The binder covers a mostly helical surface of a bAvd-like domain-containing protein from Planctomycetota, where hydrophobic and aromatic side chains lie beside acidic ones. The target sequence may be just one domain of that protein.

Target sequence: MAKPTDPPVVLIKWYDFTKWLLDRVDGFPKNQRFIFGQRLTDHALDILELLVEAAYSRRKSDLLATANRKIEMLRWLLRLAQERNLLSGKQYEFSCRGVTECGRMVGGWWKQSSSKESVGDAPPQTSV

The binder is a 112-residue nanobody (VHH), numbered sequentially along its chain, with binding loops CDR1, CDR2 and CDR3.

Starting design: EVQLVESGGGLVQAGGSLRLSCVASGISLEGTYTAWYRQPPGNERDWVATILDKVTRYADSVKGRFTVSRDNAKNTLYLQMNSLEPEDTATYYCWDLKSQIWGQGTLVTVSS

Predicted starting complex, target first:
């Protein structure tokens, strides 16, 4: 079979991570939820939406590149959350493992999609 | 067996409104990531709106005109579409992330 880390696997993993993160944000103090918590939530959901679109689009490369950049920003936001005591050390470590695992899958998918798109390109129909 | 069944599409004049429904069976939509997509004639599917728990998100092209909601008791996802434009003409699909199942779609045609 072509790819052991195909798109459906990373979708489920990122979905599970996103639900975990939403639960953590629900536990933030109220003044952190509406500003910092929203930033975390928006990044996680932006990434999930990009991955879903990439799974069903012929123009995967730009979507995955954008997802990868947002994953990198989310790493920084998670680190800030830990430094502000919004995540425990164990929660932060769990988030790092989840983001790293999914980031490797997205990165591999991105490299694969770039090769395939150059072979069978069609005009883009998605909001890349 | 998981099924998603869309309904509520039809022909409507520009400026009009429609409410689409997506009834799920075989899974619960409560707390899940579900979304509306649309496929205009001859084009790829475009994301329209998403709901996960209490969080709703919208494509820029539909913000302020469309509202996604869920009735957990009826296991049904809704899309309220107001101020419809001819550019909204498409087949509308619901999609569920956990099952990765698409519905069959419901056609919305907006005439000028």
């Amino acid at each position: 079979m072509a790819k052991p880390t195909d798109p459906p696997v990373v979708l489920i993993k990122w979905y599970d991570f996103t639900k975990w993160l939403l639960d953590r944000v629900d536990g933030f103090p109220k003044n952190q939820r509406f500003i910092f918590g929203q930033r975390l939530t928006d990044h996680a959901l932006d990434i999930l939406e990009l991955l879903v679109e990439a799974a069903y689009s012929r123009r995967k490369s730009d979507l995955l590149a954008t997802a990868n950049r947002k994953i990198e920003m989310l790493r920084w936001l998670l680190r800030l959350a830990q430094e502000r005591n919004l995540l425990s050390g164990k929660q932060y470590e769990f988030s790092c493992r989840g983001v790293t695992e999914c980031g490797r899958m997205v990165g591999g998918w991105w490299k694969q999609s770039s090769s395939k798109e150059s072979v069978g390109d069609a005009p883009p129909q998605t909001s890349v | 067996e998981v099924q998603l069944v869309e309904s509520g599409g039809g022909l409507v004049q520009a400026g009009g409104s429609l409410r689409l429904s997506c009834v799920a069976s075989g899974i619960s939509l409560e707390g899940t990531y579900t979304a509306w997509y649309r496929q205009p004639p001859g084009n790829e599917r475009d994301w329209v709106a998403t709901i996960l728990d209490k969080v709703t998100r919208y494509a820029d092209s539909v913000k302020g005109r469309f509202t996604v909601s869920r009735d957990n008791a009826k296991n049904t996802l809704y899309l309220q579409m107001n101020s419809l434009e001819p550019e909204d003409t498409a087949t509308y699909y619901c999609w569920d992330l956990k099952s990765q199942i698409w519905g069959q779609g419901t056609l919305v045609t907006v005439s000028s």

All structures and binding effects here are computed, and none has been measured. At the start, the binder's Tyr33 and Leu97 lie against target Tyr15 and Leu48, its Trp95 and Trp102 meet Tyr56, and its Arg57 forms salt bridges with Asp42, Asp46 and Glu49. Each mutant is made from, and compared with, the best design so far. Swaps are always in the binder.

## Mutant 1

Problem: What do V55E in CDR2 and K98S in CDR3 do?

Solution: The mutant is a far poorer predicted binder, with no reliable docking position. Val55 had rested on target Leu45, while Lys98 only grazed Ile12 and Tyr15. A glutamate may be unwelcome near that leucine and the acidic Asp42, though the swaps cannot be separated.

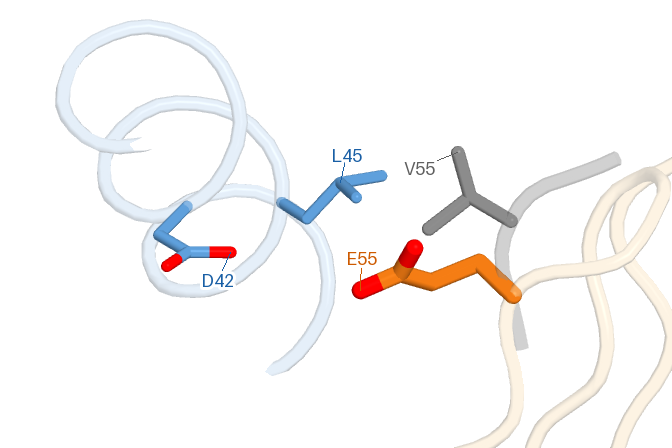
V55E near target Asp42 and Leu45, with the old side chain gray, the new one orange and target residues blue. In every panel, a dashed line is a polar contact in that particular model; the text follows the consensus of the predictions, so the two can differ.

## Mutant 2

Problem: How do V55Y and the CDR3 swap Q100F fare?

Solution: They are predicted to stabilize the complex, and both are kept. Tyr55 retains target Leu45 and adds Leu22. Where Gln100 made only glancing contacts, Phe100 settles against Tyr56 and the target's loop from Thr5 to Pro8. Both rings plausibly bury more nonpolar surface.

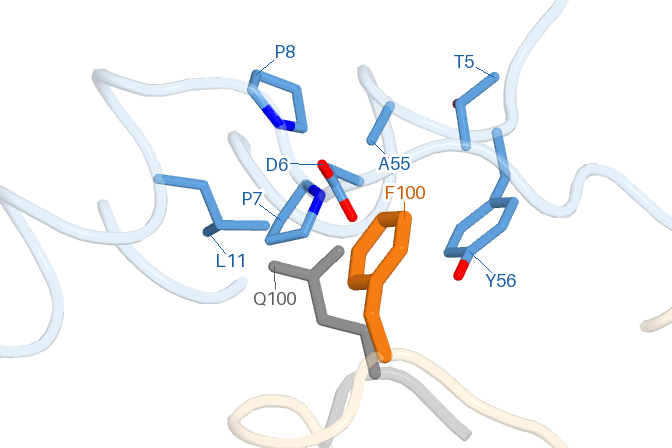
Q100F with target Thr5 to Pro8 and Tyr56.

## Mutant 3

Problem: What follows from G31M and T34N, both in CDR1?

Solution: Predicted binding is about unchanged, and neither swap is kept. Gly31's backbone had hydrogen-bonded to target Tyr15 and Lys19, whereas Met31 just brushes Tyr15. Position 34 has no lasting target contact either way. Those backbone bonds appear dispensable.

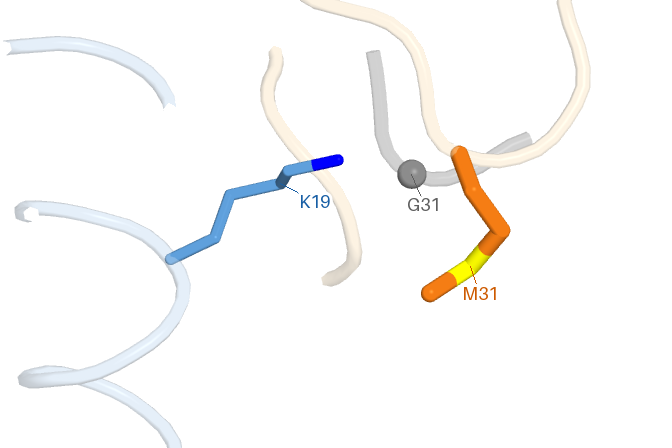
G31M beside target Lys19.

## Mutant 4

Problem: What happens with Y33I in CDR1 and F100H?

Solution: The pair is predicted to destabilize the complex severely, leaving no trustworthy pose. Tyr33 had covered target Tyr15, Leu48 and Val52, and Phe100 the loop. Isoleucine lacks a ring and histidine is smaller and more polar than phenylalanine, so either could be responsible.

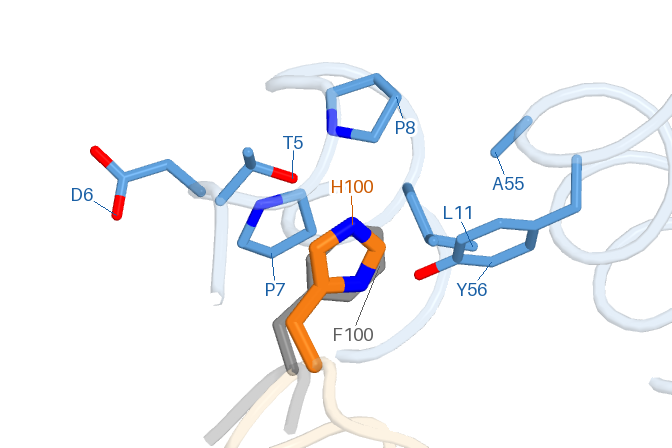
F100H with target Thr5 to Pro8 and Tyr56.

## Mutant 5

Problem: What is the effect of Y55H with W95I in CDR3?

Solution: A much poorer predicted binder results, and its pose shifts. His55 gives up target Leu22 and Leu45 for a faint touch on Thr41. Ile95 loses the tryptophan's contacts with Val52 and Tyr56, including its hydrogen bond. Two separate anchors seem to loosen at once.

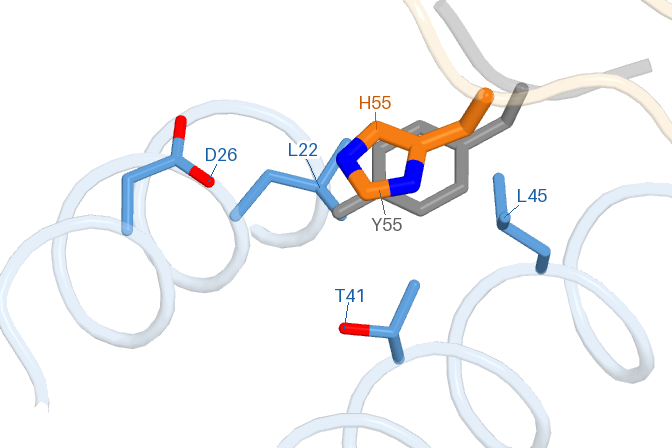
Y55H among target Leu22, Asp26, Thr41 and Leu45.

## Mutant 6

Problem: How does G31D combined with W95M compare?

Solution: It is a poorer predicted binder. Asp31 loses the backbone hydrogen bonds to target Tyr15 and Lys19. Met95 still reaches Val52 but loses Tyr56, and it has no ring NH to donate a hydrogen bond. Since mutant 3 tolerated losing the backbone bonds, W95M is the likelier cause.

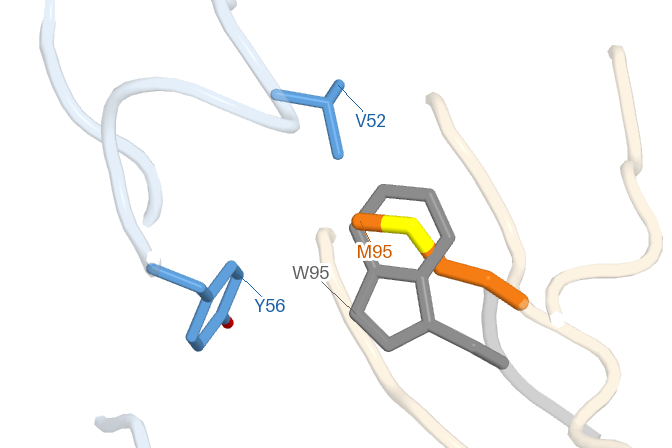
W95M with target Val52 and Tyr56.

## Mutant 7

Problem: What does F100G do alone?

Solution: It is predicted to destabilize the complex. Phenylalanine had spanned target Thr5 to Pro8 and Tyr56, while glycine only skims Pro7. This single swap shows that the side chain contributes, probably by covering the prolines and tyrosine.

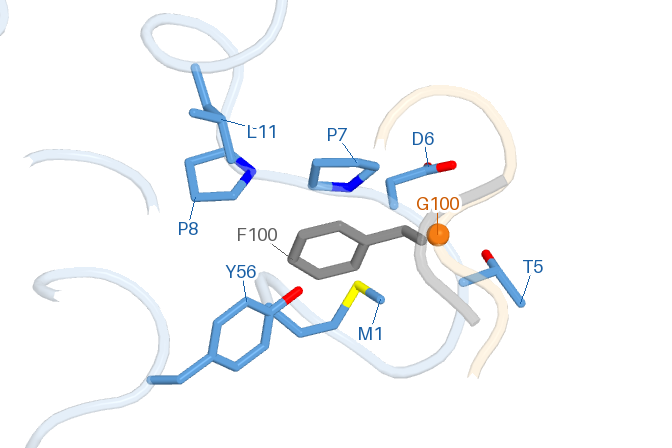
F100G with target Thr5 to Pro8, Leu11 and Tyr56.

## Mutant 8

Problem: What comes of pairing T34N with K98P?

Solution: This is a better predicted binder, and both swaps carry forward. Lys98 had no stable contact in the previous best, but Pro98 rests against target Tyr15, and Asn34 stays off the target. Proline suits an aromatic face and may stiffen CDR3, although an indirect contribution from Asn34 remains possible.

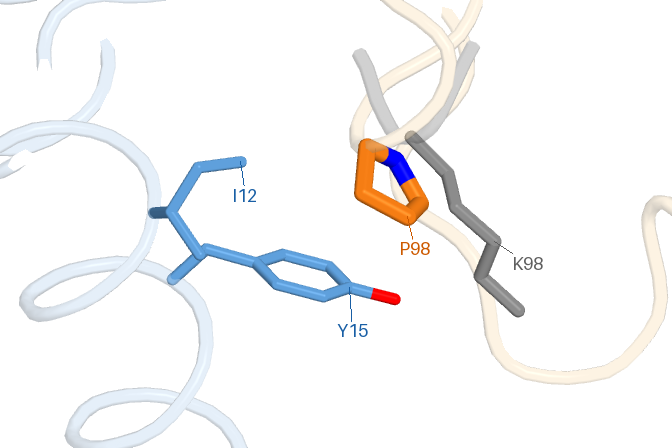
K98P beside target Ile12 and Tyr15.

## Mutant 9

Problem: What does L97I in CDR3 change?

Solution: The swap is predicted to destabilize the complex. Leu97 touched target Leu11 and Tyr15; Ile97 keeps Tyr15 but trades Leu11 for Leu48. The binder's Phe100 also slips off Asp6 and Pro8. The isomers are similarly hydrophobic, so branching nearer the backbone probably alters how CDR3 sits.

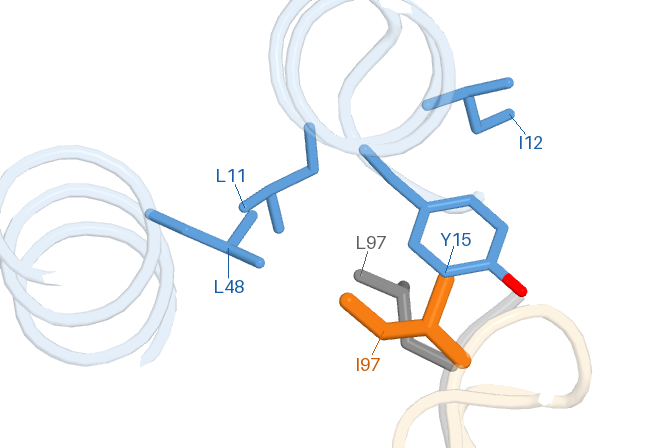
L97I among target Leu11, Ile12, Tyr15 and Leu48.

## Mutant 10

Problem: How do Y55S and F100L perform together?

Solution: They give a far poorer predicted binder. In the best design so far, Tyr55 contacts target Leu22 and Thr41 and hydrogen-bonds to Asp26, whereas serine makes only slight contact with Leu22 and Leu45. Leu100 retains just Pro7 from phenylalanine's broad patch. Both replacements look too small.

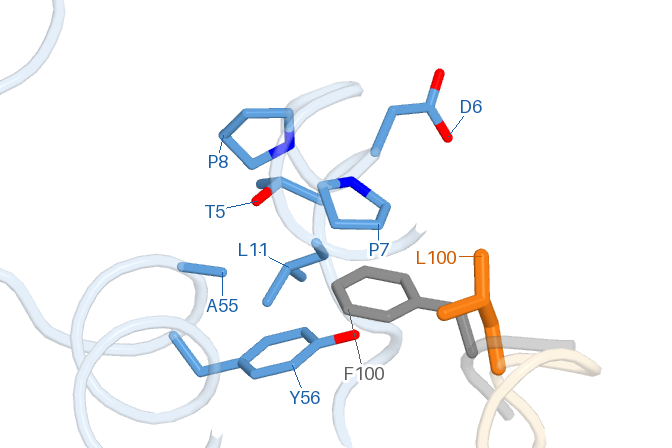
F100L with target Thr5 to Pro8 and Tyr56.

## Mutant 11

Problem: What happens when Y33L accompanies L97I?

Solution: Strong destabilization of the complex is predicted. Leu33 keeps the tyrosine's partners, target Tyr15 and Leu48, but Ile97 leaves Leu11 and Tyr15 for Val52. The binder's Trp102 also loses its hydrogen bond to Tyr56. L97I alone cost less, suggesting that Y33L adds harm its contacts do not explain.

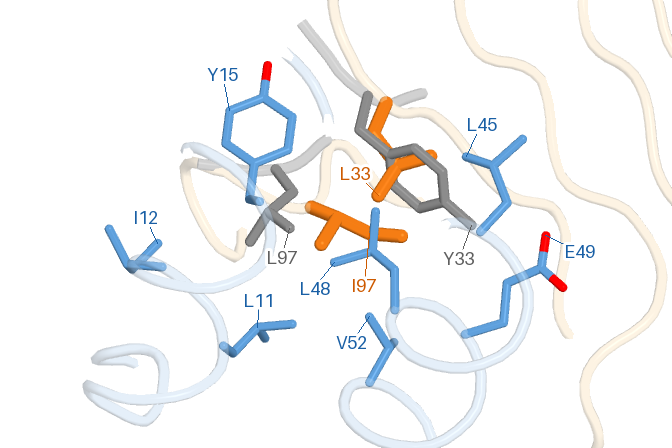
Y33L and L97I with target Leu11, Tyr15, Leu48 and Val52.

## Mutant 12

Problem: Where do G31D and Y33G lead?

Solution: The mutant is a much poorer predicted binder. Asp31 keeps a backbone hydrogen bond to target Lys19, and Gly33 makes one to Tyr15, but the ring that covered Tyr15 and Leu48 is gone. The binder's Trp95 loses its hydrogen bond to Tyr56 too. Backbone bonds apparently cannot replace that packing.

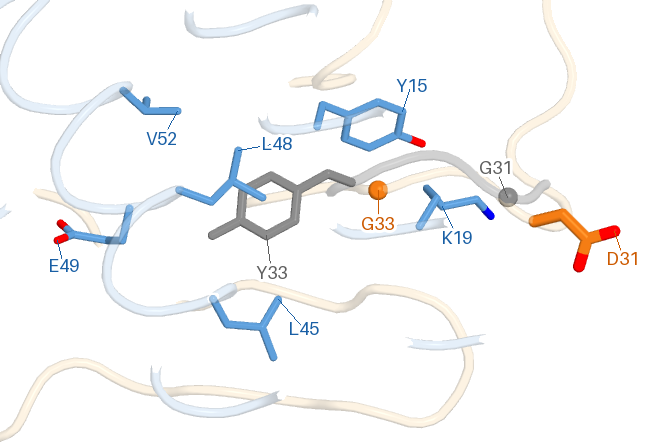
Y33G and G31D with target Tyr15, Lys19 and Leu48.

## Mutant 13

Problem: What do P98K and F100G do together?

Solution: They are predicted to destabilize the complex greatly. Lys98 still meets target Tyr15, but Gly100 hardly reaches the loop, and the binder's Trp95 and Trp102 both lose hydrogen bonds to Tyr56. F100G cost less in an earlier design, hinting that proline offers something beyond contact, perhaps rigidity.

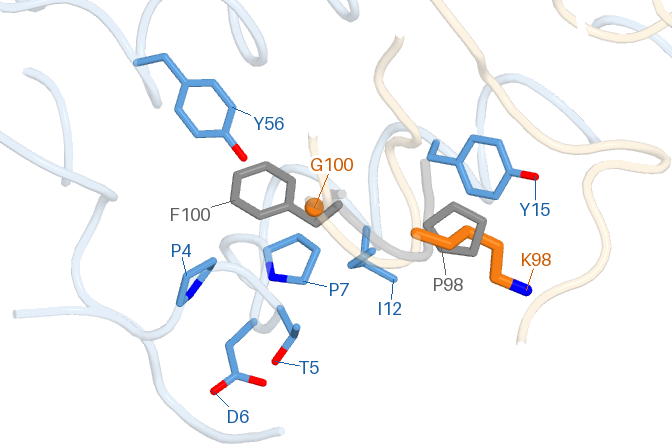
F100G and P98K with target Pro4 to Pro7, Tyr15 and Tyr56.

## Mutant 14

Problem: What is the effect of D53K in CDR2?

Solution: The mutant is a better predicted binder and becomes the best design so far. Asp53 sat near the like charge of target Asp23. Lys53 forms a salt bridge with it and lies along Lys19 and Leu22. Turning repulsion into attraction probably explains the gain, which comes even though the binder's Gly31 loses its backbone bonds.

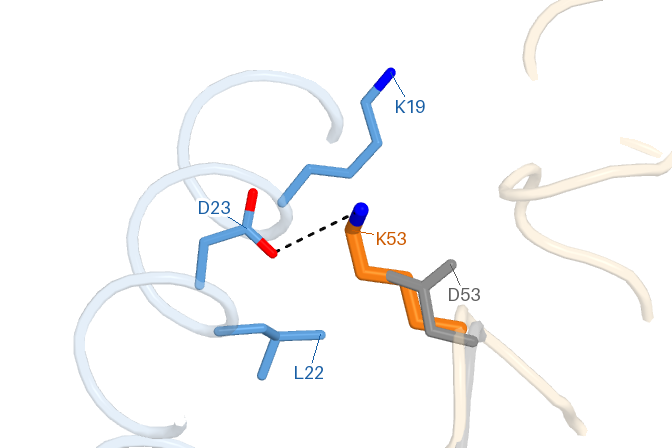
D53K with target Lys19, Leu22 and Asp23.

## Mutant 15

Problem: How does the design respond to Y55L and F100V?

Solution: It becomes a far poorer predicted binder, with a shifted pose. Leu55 keeps target Leu22 but loses Thr41, Leu45 and the hydrogen bond to Asp26. Val100 holds only Pro7. Hydrophobicity without the reach of the rings seems insufficient, at least with both replaced.

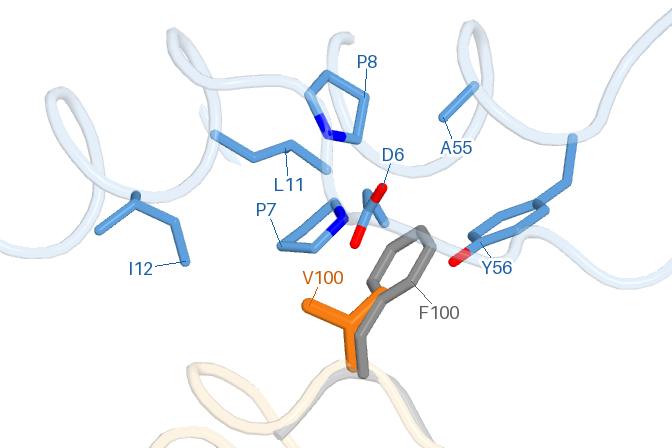
F100V with target Asp6 to Pro8, Leu11 and Tyr56.

## Mutant 16

Problem: What does L52W in CDR2 bring?

Solution: It is predicted to destabilize the complex sharply. Leu52 touched target Lys19 and Leu22, and tryptophan adds Tyr15, Thr18, Leu45 and Leu48. Its binder neighbors lose out, however: Lys53 leaves Lys19, Tyr55 leaves Thr41, and Arg57 loses its salt bridge to Asp42. The bulky ring probably crowds them out of position.

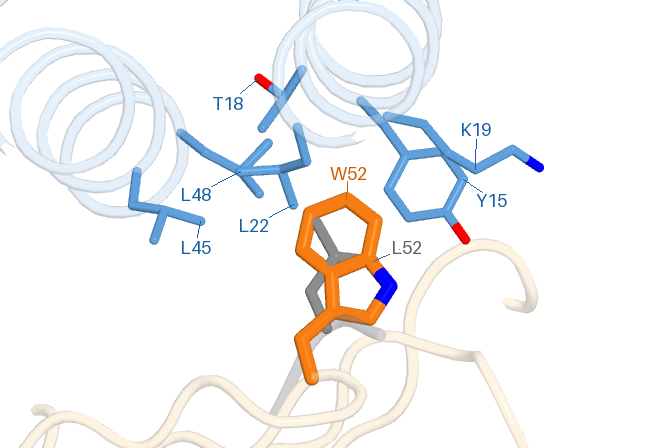
L52W among target Tyr15, Thr18, Lys19, Leu22, Leu45 and Leu48.

## Mutant 17

Problem: What results from N34M with F100G?

Solution: This mutant is a much poorer predicted binder. Gly100 again gives up close contact with the target loop and Tyr56, and the binder's Trp102 loses its hydrogen bond to Tyr56. Position 34 has no persistent target contact before or after, so any cost from methionine would be indirect.

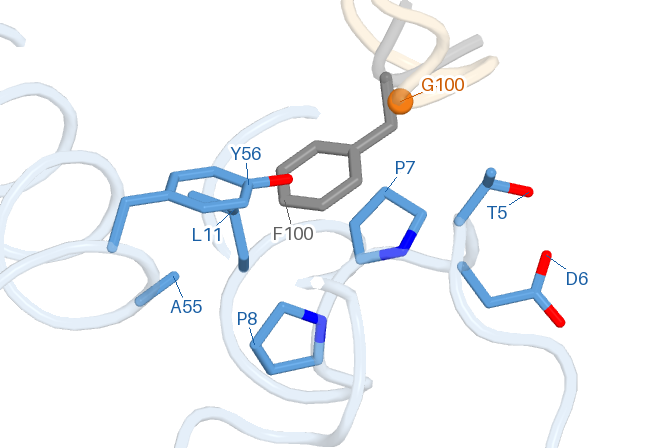
F100G with target Thr5 to Pro8, Leu11 and Tyr56.

## Mutant 18

Problem: How does Y33F fare alongside F100G?

Solution: The combination is predicted to destabilize the complex. Phe33 keeps target Tyr15 and Leu48 and adds Glu49, while Gly100 only brushes Pro7 and Tyr56. The loss resembles that from F100G alone in an earlier design, so the ring at 33 may matter more than its hydroxyl.

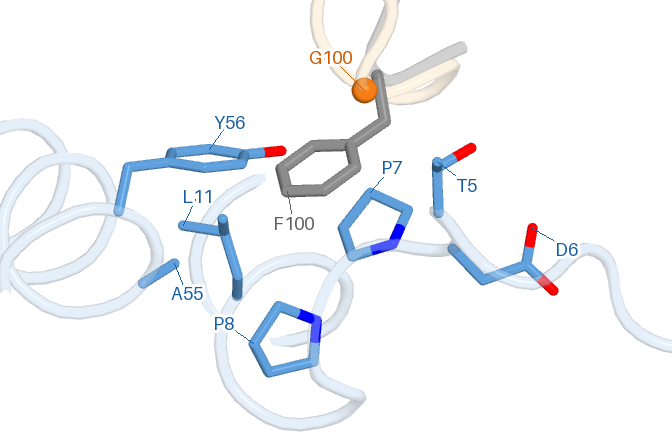
F100G with target Thr5 to Pro8, Leu11 and Tyr56.

## Mutant 19

Problem: What do W95V and F100I do?

Solution: They make a far poorer predicted binder. Val95 loses target Val52 and Tyr56, and Ile100 touches only Pro8 and Ile12. Both rings had met Tyr56, and these shorter, branched side chains appear unable to reach it.

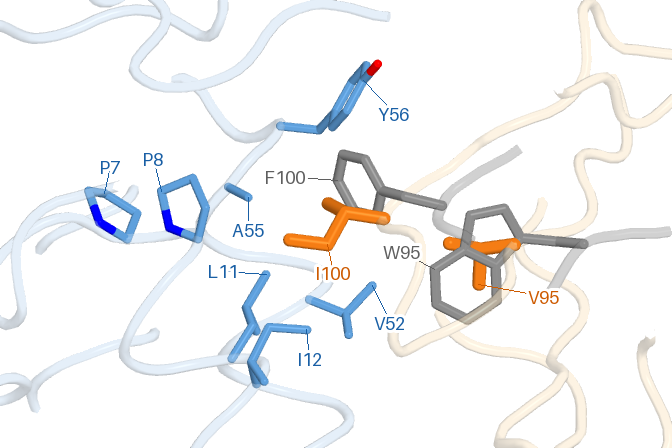
F100I and W95V with target Pro8, Ile12, Val52 and Tyr56.

## What the target wants

The best design overall is mutant 14, which carries T34N, D53K, V55Y, K98P and Q100F. It is a far better predicted binder than the starting design, and its interface is modelled with confidence.

Final design: EVQLVESGGGLVQAGGSLRLSCVASGISLEGTYNAWYRQPPGNERDWVATILKKYTRYADSVKGRFTVSRDNAKNTLYLQMNSLEPEDTATYYCWDLPSFIWGQGTLVTVSS

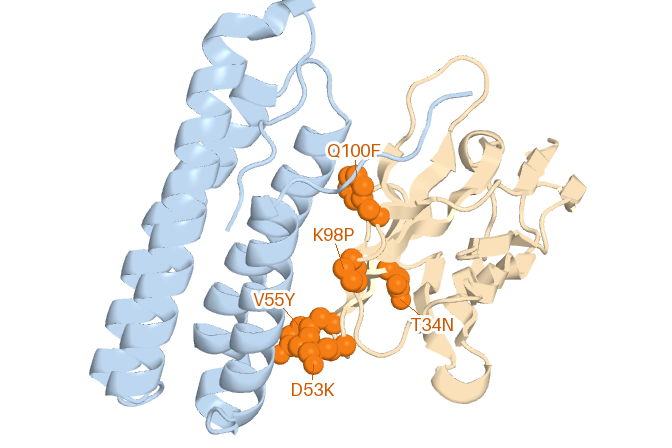
The final complex, with the target pale blue, the binder pale orange and the side chains that differ from the start as orange spheres.

The predictions favor aromatic side chains spread across the interface: Phe100 over the target's proline-rich loop and Tyr56, Trp95 on Val52 and Tyr56, a ring at 33 on Tyr15 and Leu48, and Tyr55 across Leu22 and Leu45 with its hydrogen bond to Asp26. Of these, only position 100 was changed alone. Closer-fitting spots suit Leu52 and Leu97, with Pro98 against target Tyr15.

The target's acidic residues call for positive partners. Lys53 pairs with Asp23, while the untested Lys54 and Arg57 pair with Asp26 and with Asp42, Asp46 and Glu49, respectively. The predictions disfavor negative charge facing these acids, smaller replacements for the rings, isoleucine at 97, and tryptophan at 52, where added contacts come at the expense of neighboring ones.